The problem at this site is one of mixed chemistry. The target presents an exposed, greasy patch of loop and strand, rich in proline and aromatic surface, with a basic residue at its edge and a helix carrying both acidic and basic groups alongside. A binder has to cover the greasy part while answering the charges and the exposed backbone around it.

The target is an NADPH-dependent FMN reductase-like domain-containing protein from Micromonosporaceae. The binder is a nanobody, numbered here sequentially along its chain rather than by an antibody scheme. Nobody has measured binding for any of these proteins; the structures and the effects described are all calculated by a structure prediction model.

Target sequence: MSRIVVVSGNPRPGSRTSVLAIAVGEALGEKTGGFPPTVIEVGELGAGLLTPGDEATAAAVTALREAEVLVVATPTYKGSYTGVLKVLLDQLPAQALAGKTAVPVVTAGVPPQAAAAEALLRQLLTELGADVADGLPVVESDLPETKAIADRYAEAYSNRTAS

Starting nanobody: QVQLQESGGGLVQAGGSLRLSCAASGTFLSIVNGGWYRQAPGKERELVAGISDNGYTNYADSVKGRFTISRDNAKNTVYLQMNSLKPEDTAVYYCAVEALLPGRPPRIEDYWGQGTQVTVSS

Structure prediction before any mutation:
């Protein structure tokens, strides 16, 4: 069975970034015929991210380590991915994402901001050892078209990985 | 470490309904994802419906609108409600789950049921 994990780095659960991330994970899952994605809302982990022994955080880290495909999503804060997303990812050991495909998904108010934050997220995922797929930088004004955006991404992804 | 008990299969006329159940027991921390696959004679096994630990669902196109997957986490059970059944739904239905197992580090492993026959007559 293929394991797709969606991580939403928005501090607020249920954000528009989360909706986009989940739609991407679902669309990718439809192409593989596997279960729907496991969803990690970083905002739901909250203070547990900083609490040694926190069970919800430990489960999230395990899901990341066992994933085959990760959709890693973030709004753009201060030109970058969110600090809370970084706190979660900091708990992974070196090269923990080796052999995994990571899909960077970024939302921002304007295209240059989305592109810049996507580039930073790509660098972080590469440092963790992931095979980083084409990113999905999305302008917030396009989010009403989330379903269509996710479907187009998954189609392009399938065409590129079909060999 | 994990055993799956499937129930609810059988023979039904076209247009009828069945409800499949899959209860997990044994040593595990939680059920992560679960669902149902089916295999008709001469065909490859295909996903019918899946459900995540957060309750997100997906369905094969051929069953959308007719089948509903659900779960009861307190009972570690996954259900498939199958309505408006057609002869082409005839297959062996397999429960499958991904279970979070204790360990250092914890791990996720796949488990399969033995399968239950669903036969839809015209």
């Amino acid at each position: 069975m293929s394991r797709i994990v969606v991580v939403s780095g928005n501090p607020r659960p249920g954000s528009r970034t989360s909706v986009l991330a989940i739609a991407v994970g679902e669309a990718l899952g439809e192409k593989t015929g596997g279960f729907p994605p496991t969803v990690i809302e970083v905002g739901e982990l909250g203070a547990g991210l900083l609490t040694p022994g926190d069970e919800a955080t430990a489960a999230a880290v395990t899901a990341l380590r066992e994933a085959e495909v990760l959709v890693v999503a973030t709004p753009t804060y201060k030109g970058s991915y969110t600090g809370v997303l970084k706190v979660l990812l900091d708990q992974l050991p070196a090269q923990a994402l080796a052999g995994k495909t990571a899909v960077p998904v970024v939302t921002a108010g304007v295209p240059p901001q989305a592109a810049a934050a996507e580039a930073l997220l790509r660098q972080l995922l590469t440092e963790l050892g992931a095979d980083v797929a084409d990113g999905l930088p999305v302008v917030e004004s396009d989010l009403p078209e989330t379903k269509a955006i996710a479907d187009r991404y998954a189609e392009a992804y399938s065409n590129r990985t079909a060999s | 470490q994990v055993q799956l008990q499937e129930s609810g299969g059988g023979l039904v006329q076209a247009g009828g309904s069945l409800r499949l159940s899959c209860a997990a027991s044994g040593t595990f921390l939680s059920i992560v994802n679960g669902g149902w696959y089916r295999q008709a004679p001469g065909k490859e096994r295909e996903l019918v419906a899946g459900i995540s630990d957060n309750g997100y669902t997906n369905y094969a196109d051929s069953v959308k609108g007719r089948f509903t997957i659900s779960r009861d986490n307190a009972k570690n059970t996954v259900y498939l409600q199958m309505n408006s059944l057609k002869p082409e739904d005839t297959a062996v239905y397999y429960c499958a789950v991904e279970a979070l197992l204790p360990g250092r580090p914890p791990r996720i492993e796949d488990y399969w049921g033995q399968g239950t026959q669903v036969t839809v007559s015209s």

In the starting model, the nanobody's Y37 and L47, both framework residues, cover the target's F35, with Y37 also reaching M1 and L47 reaching G33 and G34. From CDR2, Y56 rests on the target's I22, P36 and V39, while N54 and N58 hydrogen-bond to the backbone of V39 and G34. N33 in CDR1 packs against F35 and hydrogen-bonds to T38. In CDR3, E98 and D110 both form salt bridges with the target's R3, and L100 and I108 lean on the helix around T62. This design was the first lead.

Mutant 1: E98Q

The substitution E98Q, in CDR3, was predicted to give weaker binding than the current lead. The glutamate had packed on the target's M1, R3 and F35 and formed a salt bridge with R3. The glutamine kept its contacts with M1 and F35 but lost both the packing on R3 and the salt bridge. The likely reason is charge: glutamine is close to glutamate in size but cannot pair ionically with arginine. The starting design stayed in the lead.

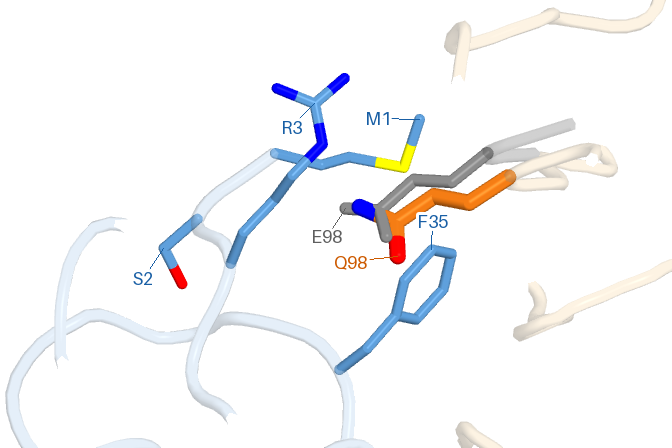
Close-up of E98Q, with the old side chain in gray, the new one in orange and the target's M1, S2, R3 and F35 in blue. Throughout, dashed lines are the polar contacts of just the one model drawn; the text goes by what most predictions agree on, which may be fewer bonds.

Mutant 2: N58Y and E98Y

Combining N58Y in CDR2 with E98Y in CDR3 was predicted to destabilize the complex severely. N58 had hydrogen-bonded to the backbone of the target's G34 and packed on P36, and E98 had paired with R3. Neither tyrosine settled into a dependable position in the model. Tyrosine is much bulkier than asparagine and lacks glutamate's charge, so both changes may have hurt, but the pair cannot be separated. The lead did not change.

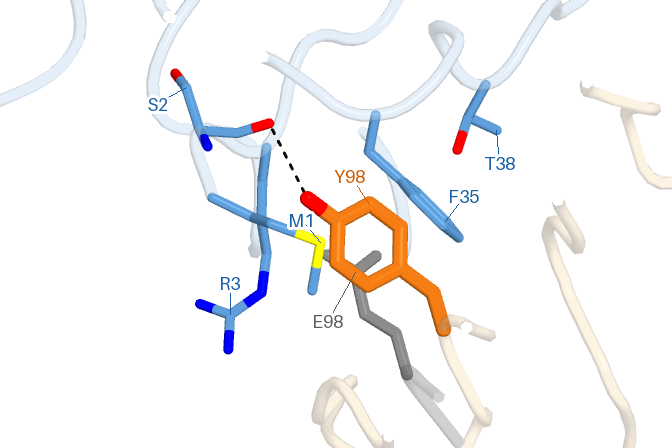
Close-up of E98Y, with the target's M1, S2, R3, F35 and T38.

Mutant 3: G50Y and L100F

With G50Y in CDR2 and L100F in CDR3, the nanobody was far less likely to bind, by the model. G50 had only grazed the target's F35 and P36, whereas L100 had packed on T62. Both new aromatic rings were left without a reliable placement. One plausible cause is size, since tyrosine puts a large side chain where glycine has none, though L100F may share the blame. The starting design remained the lead.

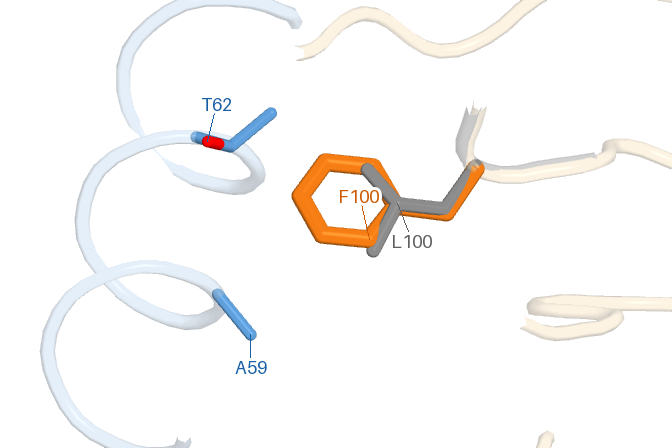
Close-up of L100F, laid onto the earlier design's pose, with the target's A59 and T62.

Mutant 4: I51L and R107F

The double mutant I51L and R107F was inferior to the lead by the score. I51, in CDR2, lay at the margin of the target's P36, and leucine stayed there. R107, in CDR3, skirted T62 and E66, and so did phenylalanine. The listed contacts therefore do not account for the drop. Losing a positive charge near the acidic E66 is a possible explanation. Neither substitution was carried forward.

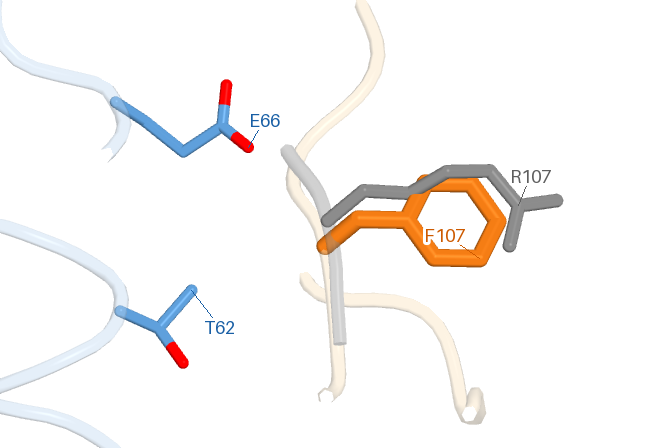
Close-up of R107F, with the target's T62 and E66.

Mutant 5: G34L and N58I

G34L in CDR1, made together with N58I in CDR2, was predicted to diminish binding greatly. The binder's G34 had made only slight contact with the target's F35; N58 had supplied the hydrogen bond to the backbone of the target's own G34. The model could not place either new side chain with confidence. Isoleucine has no polar group with which to replace that hydrogen bond, which probably contributed, although G34L was not tested apart from it. The lead stood.

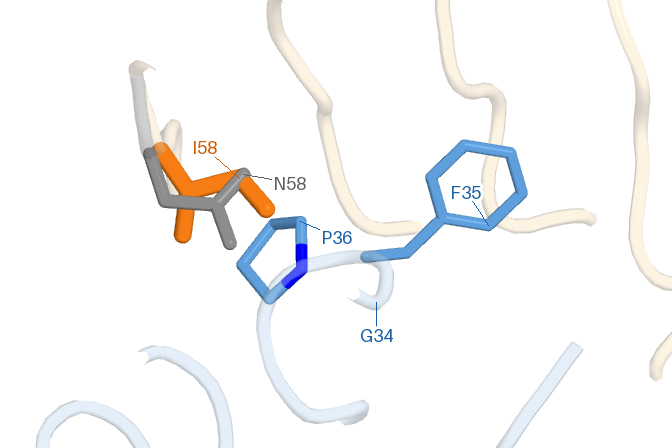
Close-up of N58I, laid onto the earlier design's pose, with the target's G34, F35 and P36.

Mutant 6: D53G and V97Y

Predicted binding was far weaker when D53G in CDR2 was joined to V97Y in CDR3. D53 had brushed the target's T38, and glycine kept no lasting contact. The residue at 97 shifted its light touch from M1 to F35. Elsewhere the model showed gains: L100 packed on A59, and I108 packed on A63 and formed a backbone hydrogen bond to E66. These extra contacts make the large loss harder to explain, and they show that counting contacts is not enough. The starting design was kept.

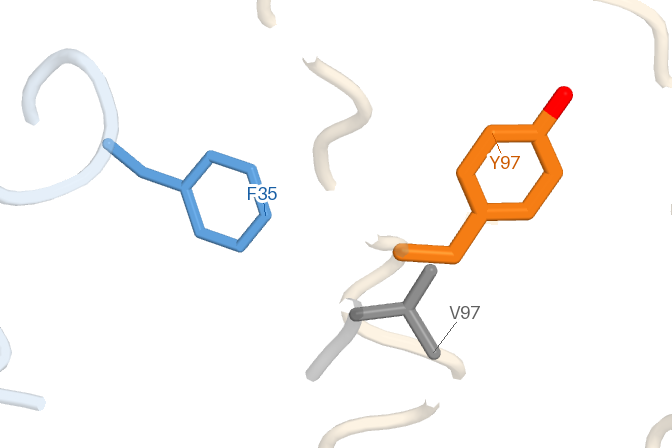
Close-up of V97Y, with the target's F35.

Mutant 7: I51E and D110Q

I51E in CDR2 and D110Q in CDR3 were together predicted to destabilize the complex. D110 had packed on the target's M1 and formed a salt bridge with R3; glutamine kept the packing but not the salt bridge. E51 stayed at the edge of P36. Nearby, L47 lost its packing on the target's G34 and F35, and A96 lost M1. The missing charge pair is a reasonable suspect, but I51E also put a charge beside a greasy surface. The lead was unchanged.

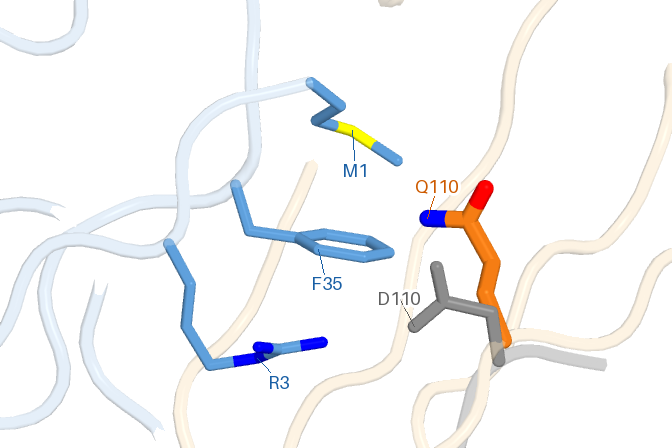
Close-up of D110Q, with the target's M1, R3 and F35.

Mutant 8: R107W

Made alone, the CDR3 substitution R107W was much inferior to the lead by the score. Like the arginine before it, tryptophan only skimmed the target's T62 and E66, so the contacts do not reveal the cause. Replacing a positive side chain near an acidic residue with a bulky neutral one may be unfavorable. The arginine was retained.

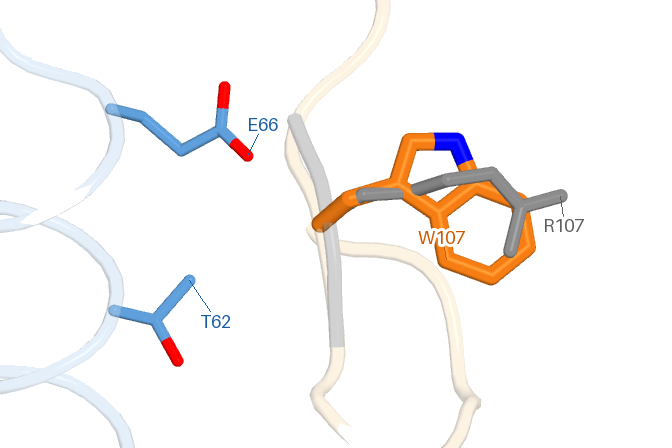
Close-up of R107W, with the target's T62 and E66.

Mutant 9: D53W

The single CDR2 substitution D53W was predicted to weaken binding by a large margin. D53 is a small acidic residue that had made marginal contact with the target's T38. The tryptophan found no trustworthy position. Its bulk is the simplest explanation, as a small side chain gave way to the largest one available. The lead kept its aspartate.

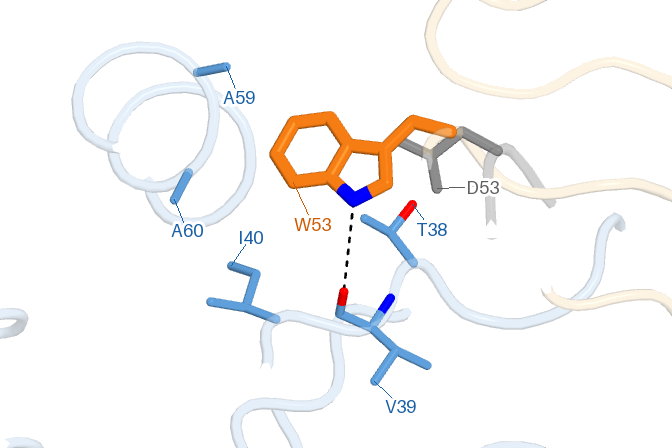
Close-up of D53W, with the target's T38, V39, I40, A59 and A60.

Mutant 10: G50Y and N54D

The CDR2 pair G50Y and N54D left the nanobody far less likely to bind, according to the model. N54 had packed on the target's V39 and hydrogen-bonded to its backbone, while G50 had sat lightly near F35 and P36. Both replacements lacked a settled pose. Tyrosine's bulk at 50 may again have been at fault, but aspartate also introduced a negative charge at 54, and the two effects cannot be told apart. The lead was not replaced.

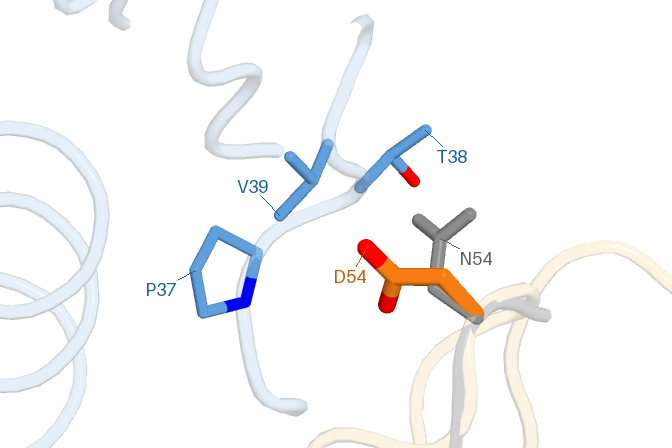
Close-up of N54D, laid onto the earlier design's pose, with the target's P37, T38 and V39.

Mutant 11: G34A and T57S

G34A in CDR1 with T57S in CDR2 made a mutant inferior to the lead by the score. A34 still just met the target's F35. At 57, the faint contact moved from P36 to E26, and the framework residue Y37 lost its packing on M1. That lost greasy contact may have mattered, though nothing here shows which substitution caused it. Both were dropped.

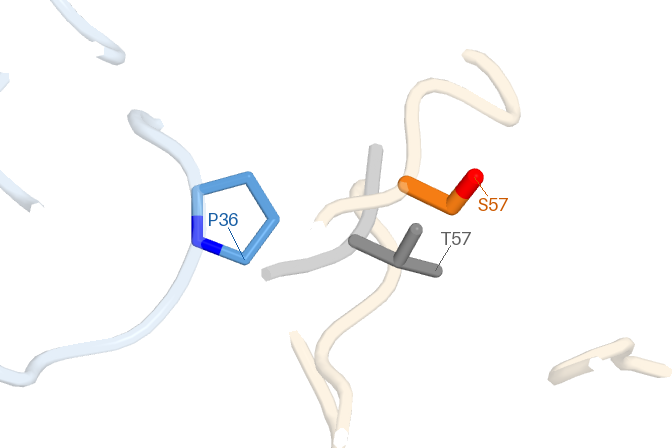
Close-up of T57S, with the target's P36.

Mutant 12: N33W and R107K

Pairing N33W in CDR1 with R107K in CDR3 was predicted to diminish binding strongly. N33 had packed on the target's F35 and hydrogen-bonded to T38; R107 had lain near T62 and E66. Neither replacement was placed with any certainty. Tryptophan is far larger than asparagine and lacks its amide, which makes N33W a likely contributor. Lysine keeps arginine's positive charge, but its own effect is hidden by the pairing. The starting design still led.

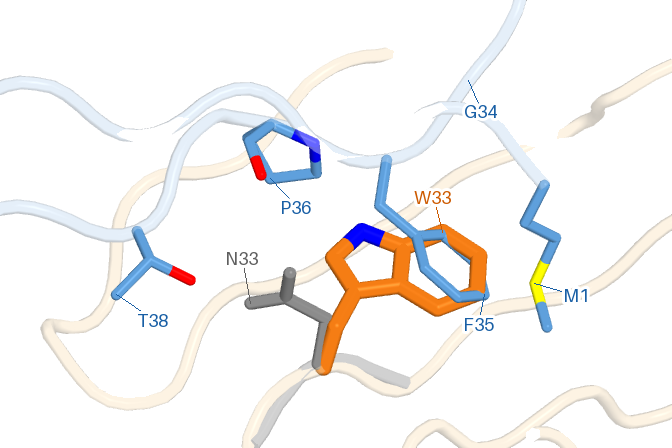
Close-up of N33W, laid onto the earlier design's pose, with the target's M1, G34, F35, P36 and T38.

Mutant 13: N54Q

The single CDR2 substitution N54Q was predicted to boost binding, and it became the current lead. Glutamine kept both of asparagine's roles, packing on the target's V39 and hydrogen-bonding to its backbone. Elsewhere, L100 lost its packing on T62. The contacts thus do not explain the gain; a slightly longer side chain with the same amide may simply suit this spot better. Q54 was carried forward.

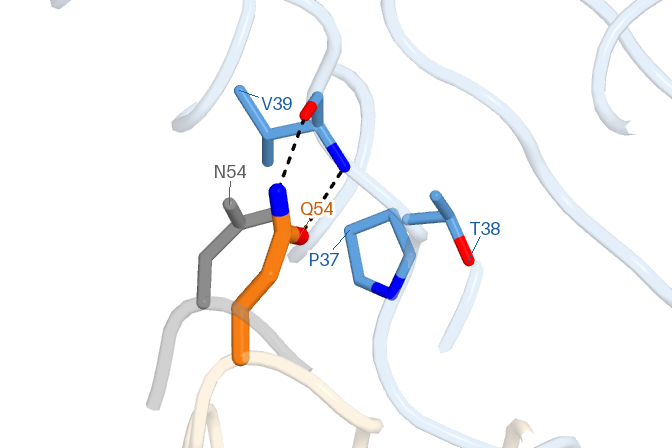
Close-up of N54Q, with the target's P37, T38 and V39.

Mutant 14: G34R and V97I

Added to the Q54 lead, G34R in CDR1 and V97I in CDR3 gave stronger predicted binding. Both new side chains touched the target only lightly, R34 at F35 and I97 at M1, just as their predecessors had. The visible gains lay elsewhere: N33 hydrogen-bonded to the backbone of P36, and L100 packed on T62 again. These contacts may account for some of the improvement, but neither substitution can claim it alone. Both joined Q54 in the new lead.

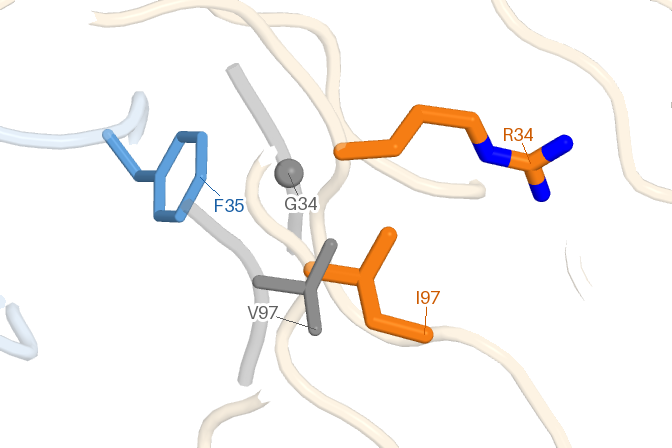
Close-up of G34R and V97I, with the target's F35.

Mutant 15: E98Q and P106L

E98Q and P106L, both in CDR3, were predicted to stabilize the complex relative to the lead carrying R34, Q54 and I97. Q98 kept its packing on the target's F35 but gave up the packing on R3 and the salt bridge with it. L106 packed on A58 and T62, where proline had made only passing contact with T62, and I108 gained a backbone hydrogen bond to R3. Leucine's greasy contact may have more than repaid the lost charge pair, but P106L was not tested alone. Both substitutions were kept.

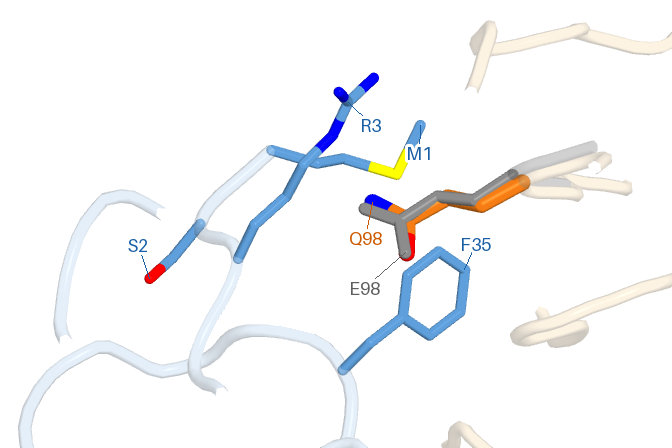
Close-up of E98Q, with the target's M1, S2, R3 and F35.

The last mutant was the overall best, carrying G34R, N54Q, V97I, E98Q and P106L. Its predicted binding was far stronger than that of the starting design, and the model placed its interface with confidence.

Final nanobody: QVQLQESGGGLVQAGGSLRLSCAASGTFLSIVNRGWYRQAPGKERELVAGISDQGYTNYADSVKGRFTISRDNAKNTVYLQMNSLKPEDTAVYYCAIQALLPGRPLRIEDYWGQGTQVTVSS

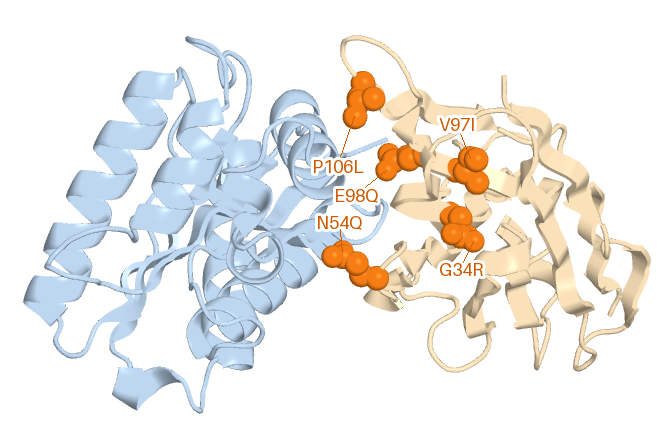
The whole final complex, with the target in pale blue, the binder in pale orange and the side chains that differ from the start shown as orange spheres.

What this target wants, as far as the predictions go, is a greasy core framed by well-placed polar groups. In the final model, the binder's Y37, L47 and Y56 cover the target's M1, F35, P36 and neighboring residues, while L100, L106 and I108 line the helix around T62. Of these, only 100 and 106 were varied: leucine at 106 came with a gain, and phenylalanine at 100 with a large loss, each alongside another change.

Around that core, the predictions favor amides that reach the target's backbone: glutamine at 54, and asparagine at 33 and 58, where the bulky or greasy replacements tried all fell in mutants that ranked far worse. They favor an acid at 110 to pair with R3, though its loss was tested only beside I51E. At 98 the answer depends on context: glutamine hurt the starting design, yet was accepted later alongside P106L.

The predictions advise against tyrosine at 50 and tryptophan at 53, and they give no support for replacing R107, although only tryptophan was tried there alone. At 34, arginine appeared in a better pair, while alanine and leucine appeared in worse ones. At 97, isoleucine did well in its pair and tyrosine poorly in its own. Those preferences remain provisional until each change is tested by itself.